# Tuning a Minibinder Against an M15A Peptidase Domain

The target is a Peptidase M15A C-terminal domain-containing protein from Photobacterium; the sequence shown may be one domain of it.

Target sequence: MDTQHQLINWYRHRHPEWQLIKNNTPETEDSLMWLNQLEDKILTPLANEFGNIVITYGFTSHELIRKVLKESPAHIAPELDQHSAHEVNTKGTRICKRDGAACDIYIDSFENQMQVIARYIIENLEFDRLYFYGSSRPLHISVGPEQNHFVQVMATRADGKRHPCKRGVDKDALKLIEISE

Starting binder, a 67-residue minibinder: MTALEQVLQAIEKMGDEDSEEMKQALEEADDEGEFEGAEDEEERKLWMIAFLFRMFGVDNLQEYINQ

Predicted complex (target, then binder):
């Protein structure tokens, strides 16, 4: 499936009942520009290398994020960080303080090997933030003007709760990915 | 009570082993304007709950907010 289409329509399969007054389209030129950067710097290279990408969480307009917060709290986790980066509320205030764009993805043929995808991104691509949730979970990836190469690994405790436990940049991030398996 | 105060109180009631780290992260995020995009105090509270779920995996915080 076309990644540009998925970036906008990611929510419709899981939530066909959500009716937005405005479609989930970028309201600002900066949102559109950074979504294009996300496509060019991350999604296209990954598709060329690994094949079909599934976007589980993508672009979130102001209207959509409010719907998510009200209707589906169990699915809130990734939606605040750069998914709405340049979108504004009704007062014109930015929803997110960080510039850029983000999505959460997995790749069909690597469903239980997401550490391979994460390692490739860290070693080969320009990115701002990567949140790794384990080999069997989608990962969060963003681009932005700073391109920090920031990586955070989320651990699952014995009680099943996830915790941010380790952070790293560049080479240290590769080590974090290897031990999180 | 403000959204920040309500959420800080809920973190304390929950008593998780990461409670101090959660409170510090929440206060730092609030000081940096992370939640200024909320339309009102009720939405700000939802943003803070979502923030803590994202950062710490906490999915039961609302149980400790008595509304």
């Amino acid at each position: 499936m076309d990644t540009q289409h998925q970036l906008i329509n990611w929510y419709r399969h899981r939530h066909p009942e959500w009716q937005l007054i405005k479609n989930n389209t970028p309201e600002t030129e900066d949102s559109l520009m950074w979504l294009n950067q996300l496509e060019d710097k991350i999604l296209t290279p990954l598709a060329n290398e690994f094949g079909n990408i599934v976007i589980t969480y993508g672009f979130t307009s102001h209207e959509l994020i409010r719907k998510v917060l009200k209707e589906s709290p169990a699915h809130i986790a990734p939606e605040l960080d750069q998914h709405s980066a340049h979108e504004v509320n009704t007062k014109g205030t930015r929803i997110c303080k960080r510039d850029g764009a983000a999505c959460d993805i997995y790749i069909d043929s690597f469903e239980n090997q997401m550490q391979v995808i994460a390692r490739y991104i860290i070693e080969n691509l320009e990115f701002d933030r990567l949140y790794f949730y384990g080999s069997s979970r989608p990962l969060h990836i963003s681009v932005g003007p700073e391109q920090n190469h920031f990586v955070q690994v989320m651990a699952t405790r014995a009680d099943g709760k996830r915790h941010p436990c380790k952070r790293g940049v560049d080479k240290d991030a590769l080590k974090l990915i290897e031990i999180s398996e | 009570m403000t959204a920040l105060e309500q959420v800080l109180q809920a973190i304390e009631k929950m008593g998780d082993e990461d409670s101090e780290e959660m409170k510090q992260a929440l206060e730092e995020a609030d000081d940096e304007g992370e939640f200024e995009g909320a339309e009102d105090e009720e939405e700000r509270k939802l943003w803070m709950i979502a923030f803590l779920f994202r950062m710490f995996g906490v999915d039961n915080l609302q149980e400790y907010i008595n509304q």

Nothing here was measured: the structures and every change in binding were computed.

## The acidic loop and helix 3

The mutant E43P changed a residue in the binder's helix 3. Glu43 lay against the target's Arg66 and formed a salt bridge with it. The edit was predicted to destabilize the complex strongly, so the parent sequence stayed as it was. The model gave no reliable placement for Pro43. A likely reason is the lost negative charge opposite Arg66; proline also tends to disrupt helices.

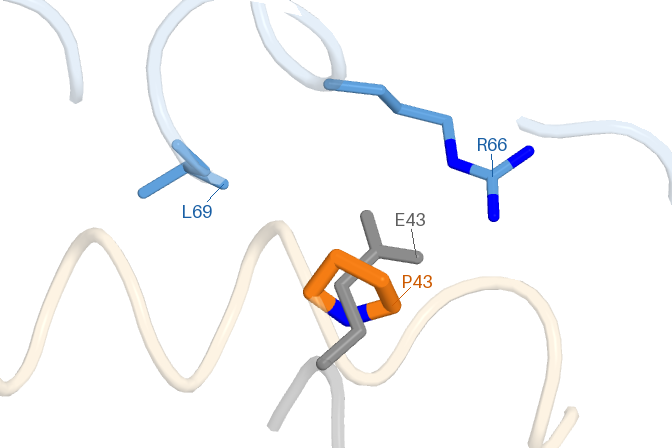
Close-up of E43P laid onto the earlier design's pose, with the old side chain gray, the new one orange and the target's Arg66 and Leu69 blue. In every panel, a dashed line is a polar contact in that particular model; only those that persist from model to model count as bonds in the text.

The next mutant paired E36D with E43Q. In the parent sequence, loop residue Glu36 formed a salt bridge with the target's Lys97, and Glu43 held Arg66. The pair scored below the parent sequence, which was kept. Neither new side chain could be placed with confidence. E36D kept its charge while E43Q lost one, but the two edits came together, so the blame cannot be divided.

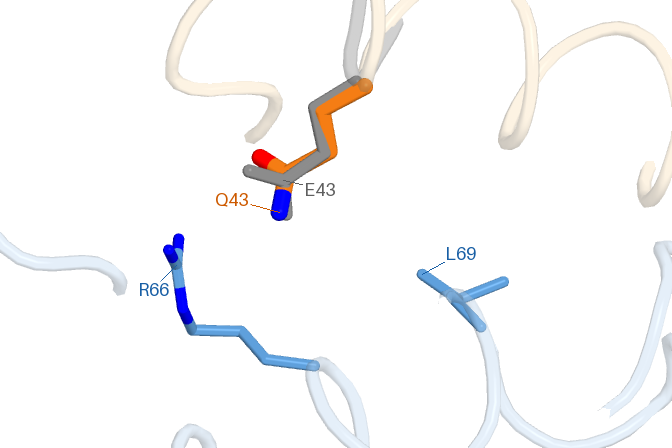
Close-up of E43Q, with the target's Arg66 and Leu69.

E39P altered the loop leading into helix 3. Glu39 sat among the target's His62, Arg66, Asn89 and Thr90. Its side chain hydrogen-bonded to His62 and to Thr90, including that residue's backbone, while its own backbone bonded to Lys91. The modelled interaction became much weaker, and the edit was dropped. The new contacts were too uncertain to read. Proline's side chain is neither charged nor able to hydrogen-bond, which probably cost much of this polar network.

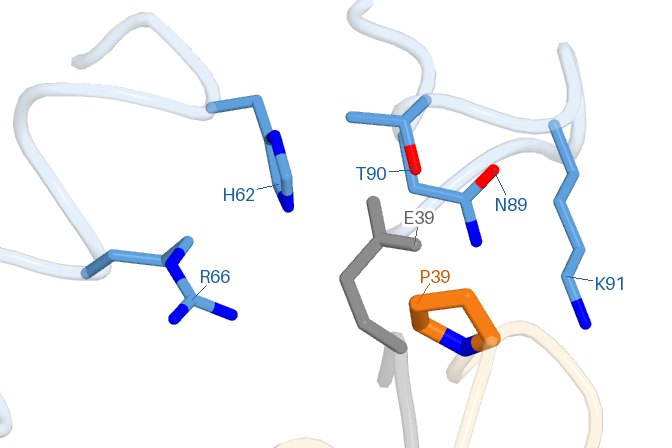
Close-up of E39P, with the target's His62, Arg66, Asn89, Thr90 and Lys91.

Another double mutant joined E17D, in a loop, to R54K, in helix 3. Glu17 had formed a salt bridge with the target's Arg157, and Arg54 had rested on Ala77. The predicted binding was essentially unchanged, and the parent sequence was retained. Asp17 held no lasting contact, whereas Lys54 formed a salt bridge with the target's Asp81 and lay against Tyr131. The binder's Glu34 also picked up Lys97. Gains and losses may have offset each other, though the pairing hides each edit's share.

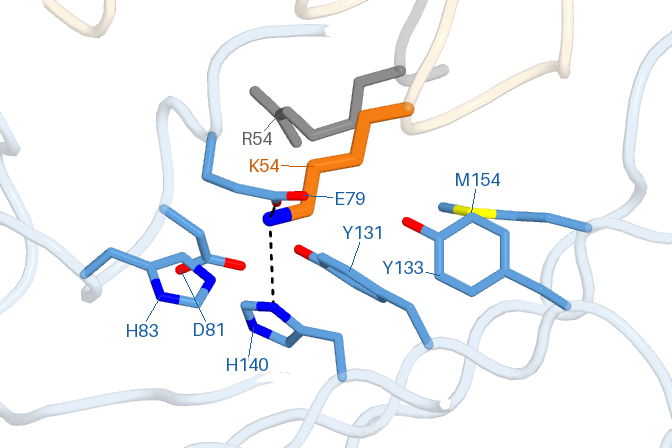
Close-up of R54K, with the target's Glu79, Asp81, His83, Tyr131, Tyr133, His140 and Met154.

## Around position 47

W47Y swapped one aromatic residue for another in helix 3. Trp47 covered the target's Ile65, Leu69, Leu80 and Ile95. The mutant scored above its parent and became the new parent sequence. Yet Tyr47 was seen against Leu69 alone, and Glu43 no longer lay close along Arg66, though their salt bridge remained. The listed contacts therefore do not explain the gain; a smaller ring may simply have fitted better.

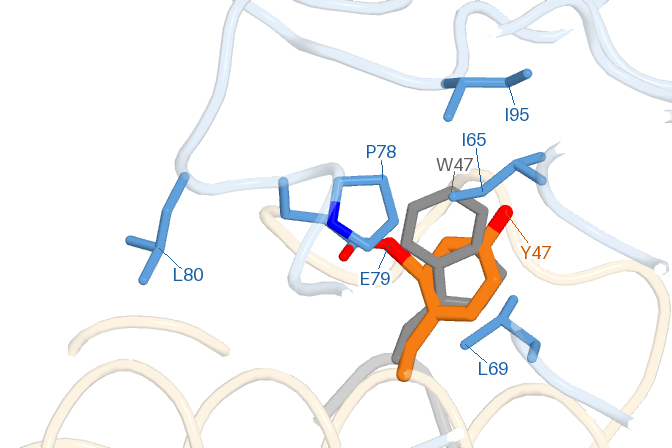
Close-up of W47Y, with the target's Ile65, Leu69, Pro78, Glu79, Leu80 and Ile95.

E43Q was then made alone, on the parent sequence carrying Tyr47. Glu43 still formed its salt bridge with the target's Arg66. The edit was predicted to destabilize the complex strongly and was not carried forward. Gln43 made only slight contact with Arg66 and Leu69. The binder's Glu39 took up a salt bridge with Arg66, and Ala50 met Leu80, but neither made up the loss. Glutamine is close to glutamate in size, so the missing charge is the likely cause.

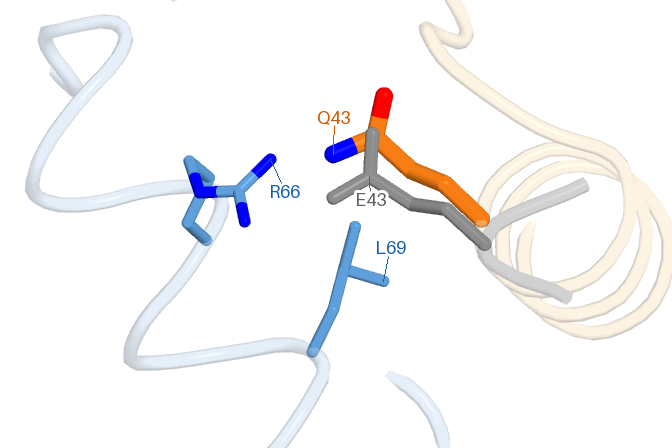
Close-up of E43Q made alone, with the target's Arg66 and Leu69.

E34A shortened a loop side chain. Glu34 formed a salt bridge with the target's Arg98. The modelled interaction became much stronger, and Ala34 entered the parent sequence. Alanine itself only grazed Glu79, Ile95 and Lys97. Elsewhere, the binder's Glu43 settled along Arg66 again, Tyr47 reached Ile95 and Ile49 reached Pro73, while Glu17 lost Arg157 and Phe56 lost Pro164. Those shifts may have contributed, but the contacts do not fully account for so large a gain from giving up a salt bridge.

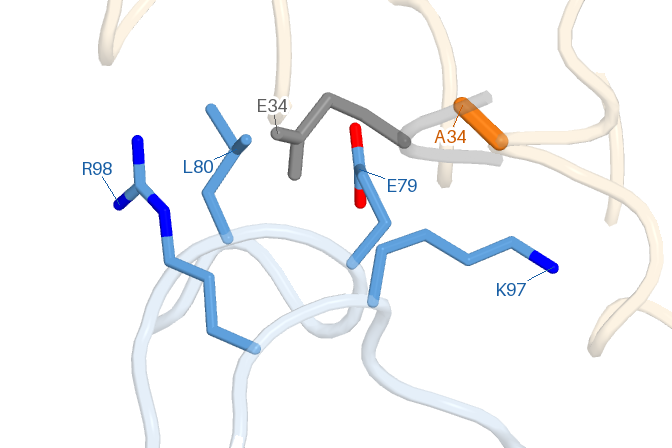
Close-up of E34A, with the target's Glu79, Leu80, Lys97 and Arg98.

Y47A removed the aromatic ring at position 47. Tyr47 now touched the target's Leu69, Pro78 and Ile95. The mutant scored far below the parent sequence, which stood. Ala47 hardly met Leu69 and Glu79, and three binder residues lost contacts too: Ala50 with Ala77, Arg54 with Leu80 and Gln62 with Pro73. Alanine was probably too small to cover this greasy patch.

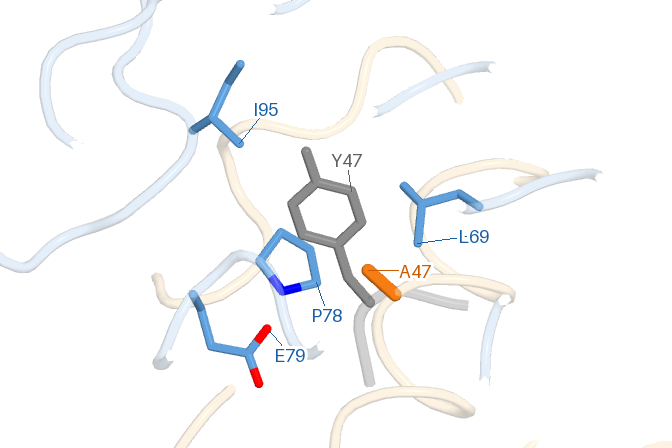
Close-up of Y47A, with the target's Leu69, Pro78, Glu79 and Ile95.

E39T returned to the loop before helix 3. Glu39 now formed a salt bridge with the target's Arg66, touched His62, Asn89 and Thr90, and hydrogen-bonded through its side chain to Thr90, backbone included. The complex was predicted to be strongly destabilized, and Glu39 was kept. Thr39 had no dependable modelled position. Threonine can hydrogen-bond, but it is shorter and uncharged, so it could not replace the salt bridge.

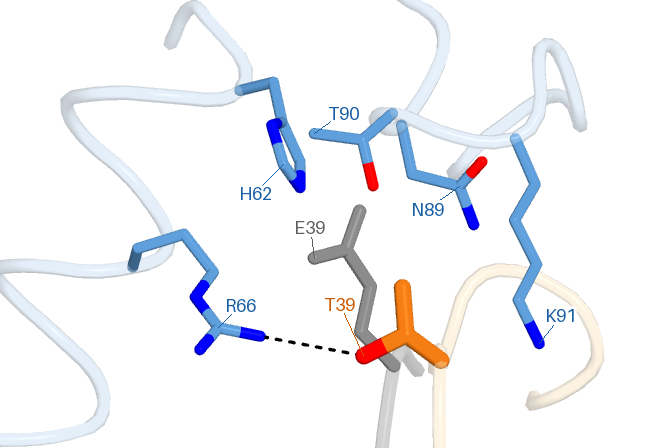
Close-up of E39T, with the target's His62, Arg66, Asn89, Thr90 and Lys91.

## The end of helix 3 and the loop beyond

F53Y and G57N were made together. Phe53, in helix 3, lay on the target's Ala74; Gly57, in the following loop, lightly touched Arg162, His163 and Pro164. The mutant scored above the parent sequence and replaced it. Tyr53 met Pro73 as well as Ala74. Asn57 lay against Met154, and its side chain hydrogen-bonded to the backbone of Ala155 and His163. The binder's Arg54 also reached Asp81. Asparagine brought a polar side chain that glycine lacks, a plausible help, but neither edit can be credited separately.

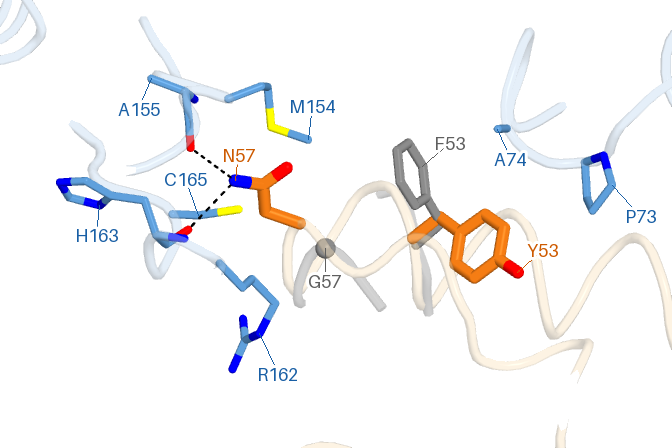
Close-up of F53Y and G57N, with the target's Pro73, Ala74, Met154, Ala155, Arg162, His163 and Cys165.

R54Y replaced a charged residue in helix 3 with an aromatic one. Arg54 touched the target's Ala77, Leu80, Asp81 and Tyr131, formed a salt bridge with Asp81, and used its backbone to bond to Gln152. The modelled interaction weakened greatly, and Arg54 stayed. Tyr54 kept the same four neighbours and gained a hydrogen bond to Tyr131, but the salt bridge and the backbone bond were gone. Losing the positive charge beside Asp81 is the likely reason.

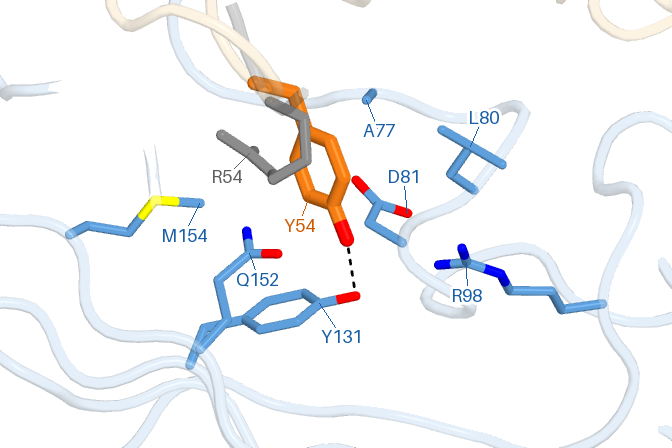
Close-up of R54Y, with the target's Ala77, Leu80, Asp81, Arg98, Tyr131, Gln152 and Met154.

The next mutant combined D18T and Y53K. Loop residue Asp18 formed a salt bridge with the target's Arg162, and Tyr53 touched Pro73 and Ala74. Together the edits scored far below the parent sequence, which was left unchanged. Thr18 found no stable partner, and Lys53 kept only Ala74. The binder's Ile49, Arg54 and Asn57 each lost a contact as well. A lost charge at 18 and a lost ring at 53 could both have hurt; this mutant cannot separate them.

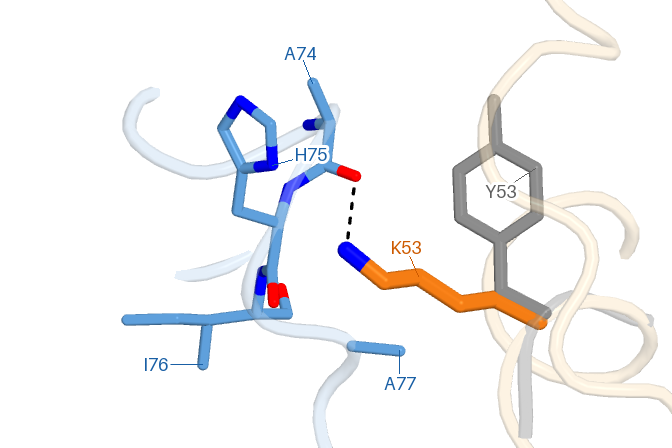
Close-up of Y53K, with the old binder laid onto the new pose and the target's Ala74, His75, Ile76 and Ala77.

## Along helix 3, from position 43 to 53

E43R reversed the charge at position 43, where Glu43 lay along the target's Arg66 in a salt bridge. The edit was predicted to be strongly destabilizing and was rejected. No trustworthy contacts could be assigned to Arg43. Two positive side chains would be expected to repel each other here.

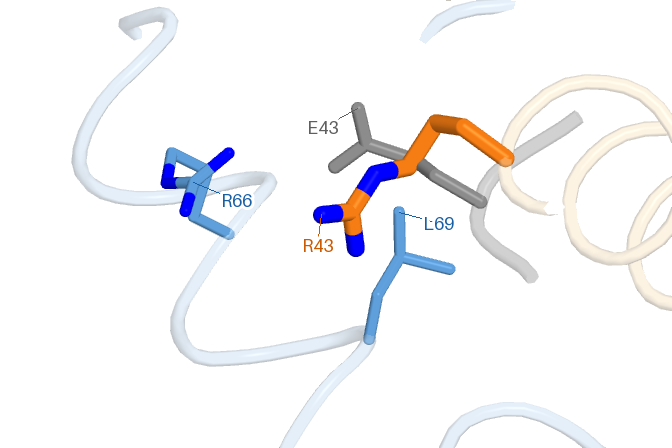
Close-up of E43R, with the target's Arg66 and Leu69.

Y47W restored the starting design's tryptophan in the newer background. Tyr47 touched the target's Leu69, Pro78 and Ile95. The mutant scored far below the parent sequence, so Tyr47 remained. Trp47 kept Leu69 and Ile95 but lost Pro78, and the binder's Arg54 no longer lay against Asp81. The larger ring probably fitted this patch less well.

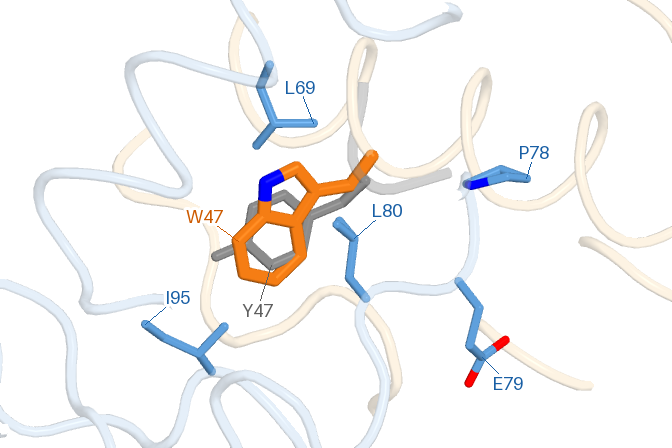
Close-up of Y47W, with the target's Leu69, Pro78, Glu79, Leu80 and Ile95.

Y53W enlarged the ring at position 53, where Tyr53 touched the target's Pro73 and Ala74. The predicted complex was strongly destabilized, and the parent sequence was kept. Trp53 met Ala74 and Ala77, and the whole pose shifted. The binder gained some contacts, including one from Tyr47 to Ile65, but lost Phe35 on Glu79, Glu43 along Arg66 and Tyr47 on Pro78. Tryptophan's bulk may have forced the shift.

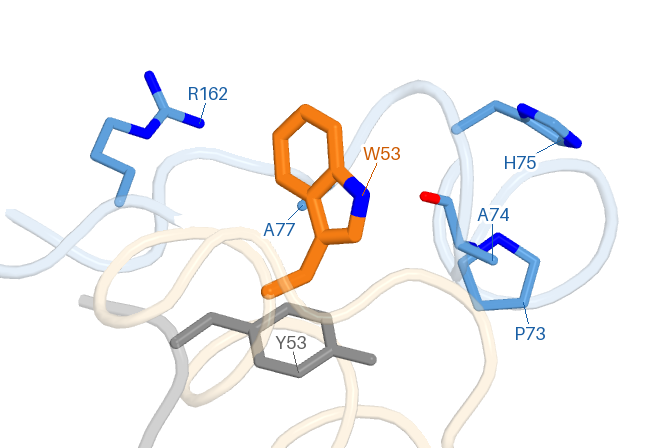
Close-up of Y53W, with the target's Pro73, Ala74, His75, Ala77 and Arg162.

## The final design

The overall best was the parent sequence carrying W47Y, E34A, F53Y and G57N. It scored far above the starting design, with a confidently predicted interface.

Final binder: MTALEQVLQAIEKMGDEDSEEMKQALEEADDEGAFEGAEDEEERKLYMIAFLYRMFNVDNLQEYINQ

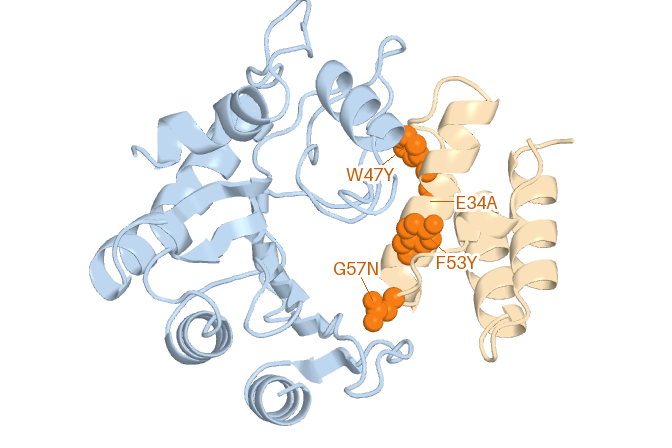
The whole final complex, with the target pale blue, the binder pale orange and the side chains that differ from the start shown as orange spheres.

## What this target wants from a binder

The predictions favored a negative charge at binder positions 39 and 43, facing the target's Arg66. At 43, proline, glutamine and arginine all failed to replace glutamate; at 39, proline and threonine did no better. Acidity was not useful everywhere, though: alanine at 34 was strongly preferred to glutamate, despite the salt bridge it gave up.

Position 47 favored a mid-sized aromatic side chain against Leu69, Pro78 and Ile95. Tyrosine outscored both the smaller alanine and the larger tryptophan. At 53, tyrosine beside Pro73 and Ala74 was favored over tryptophan; its advantage over phenylalanine and lysine is less certain, because those comparisons included a second edit.

Position 54 favored a positive charge near Asp81. Tyrosine was much worse, while lysine appeared tolerable, though it was tried only alongside E17D. Asparagine at 57 and aspartate at 18 made fitting polar contacts, but neither was tested alone.

For this site, then, the predictions favored keeping acids opposite Arg66, a positive charge by Asp81 and tyrosines on the greasy patches, while avoiding proline at 39 and 43 and tryptophan at 47 and 53.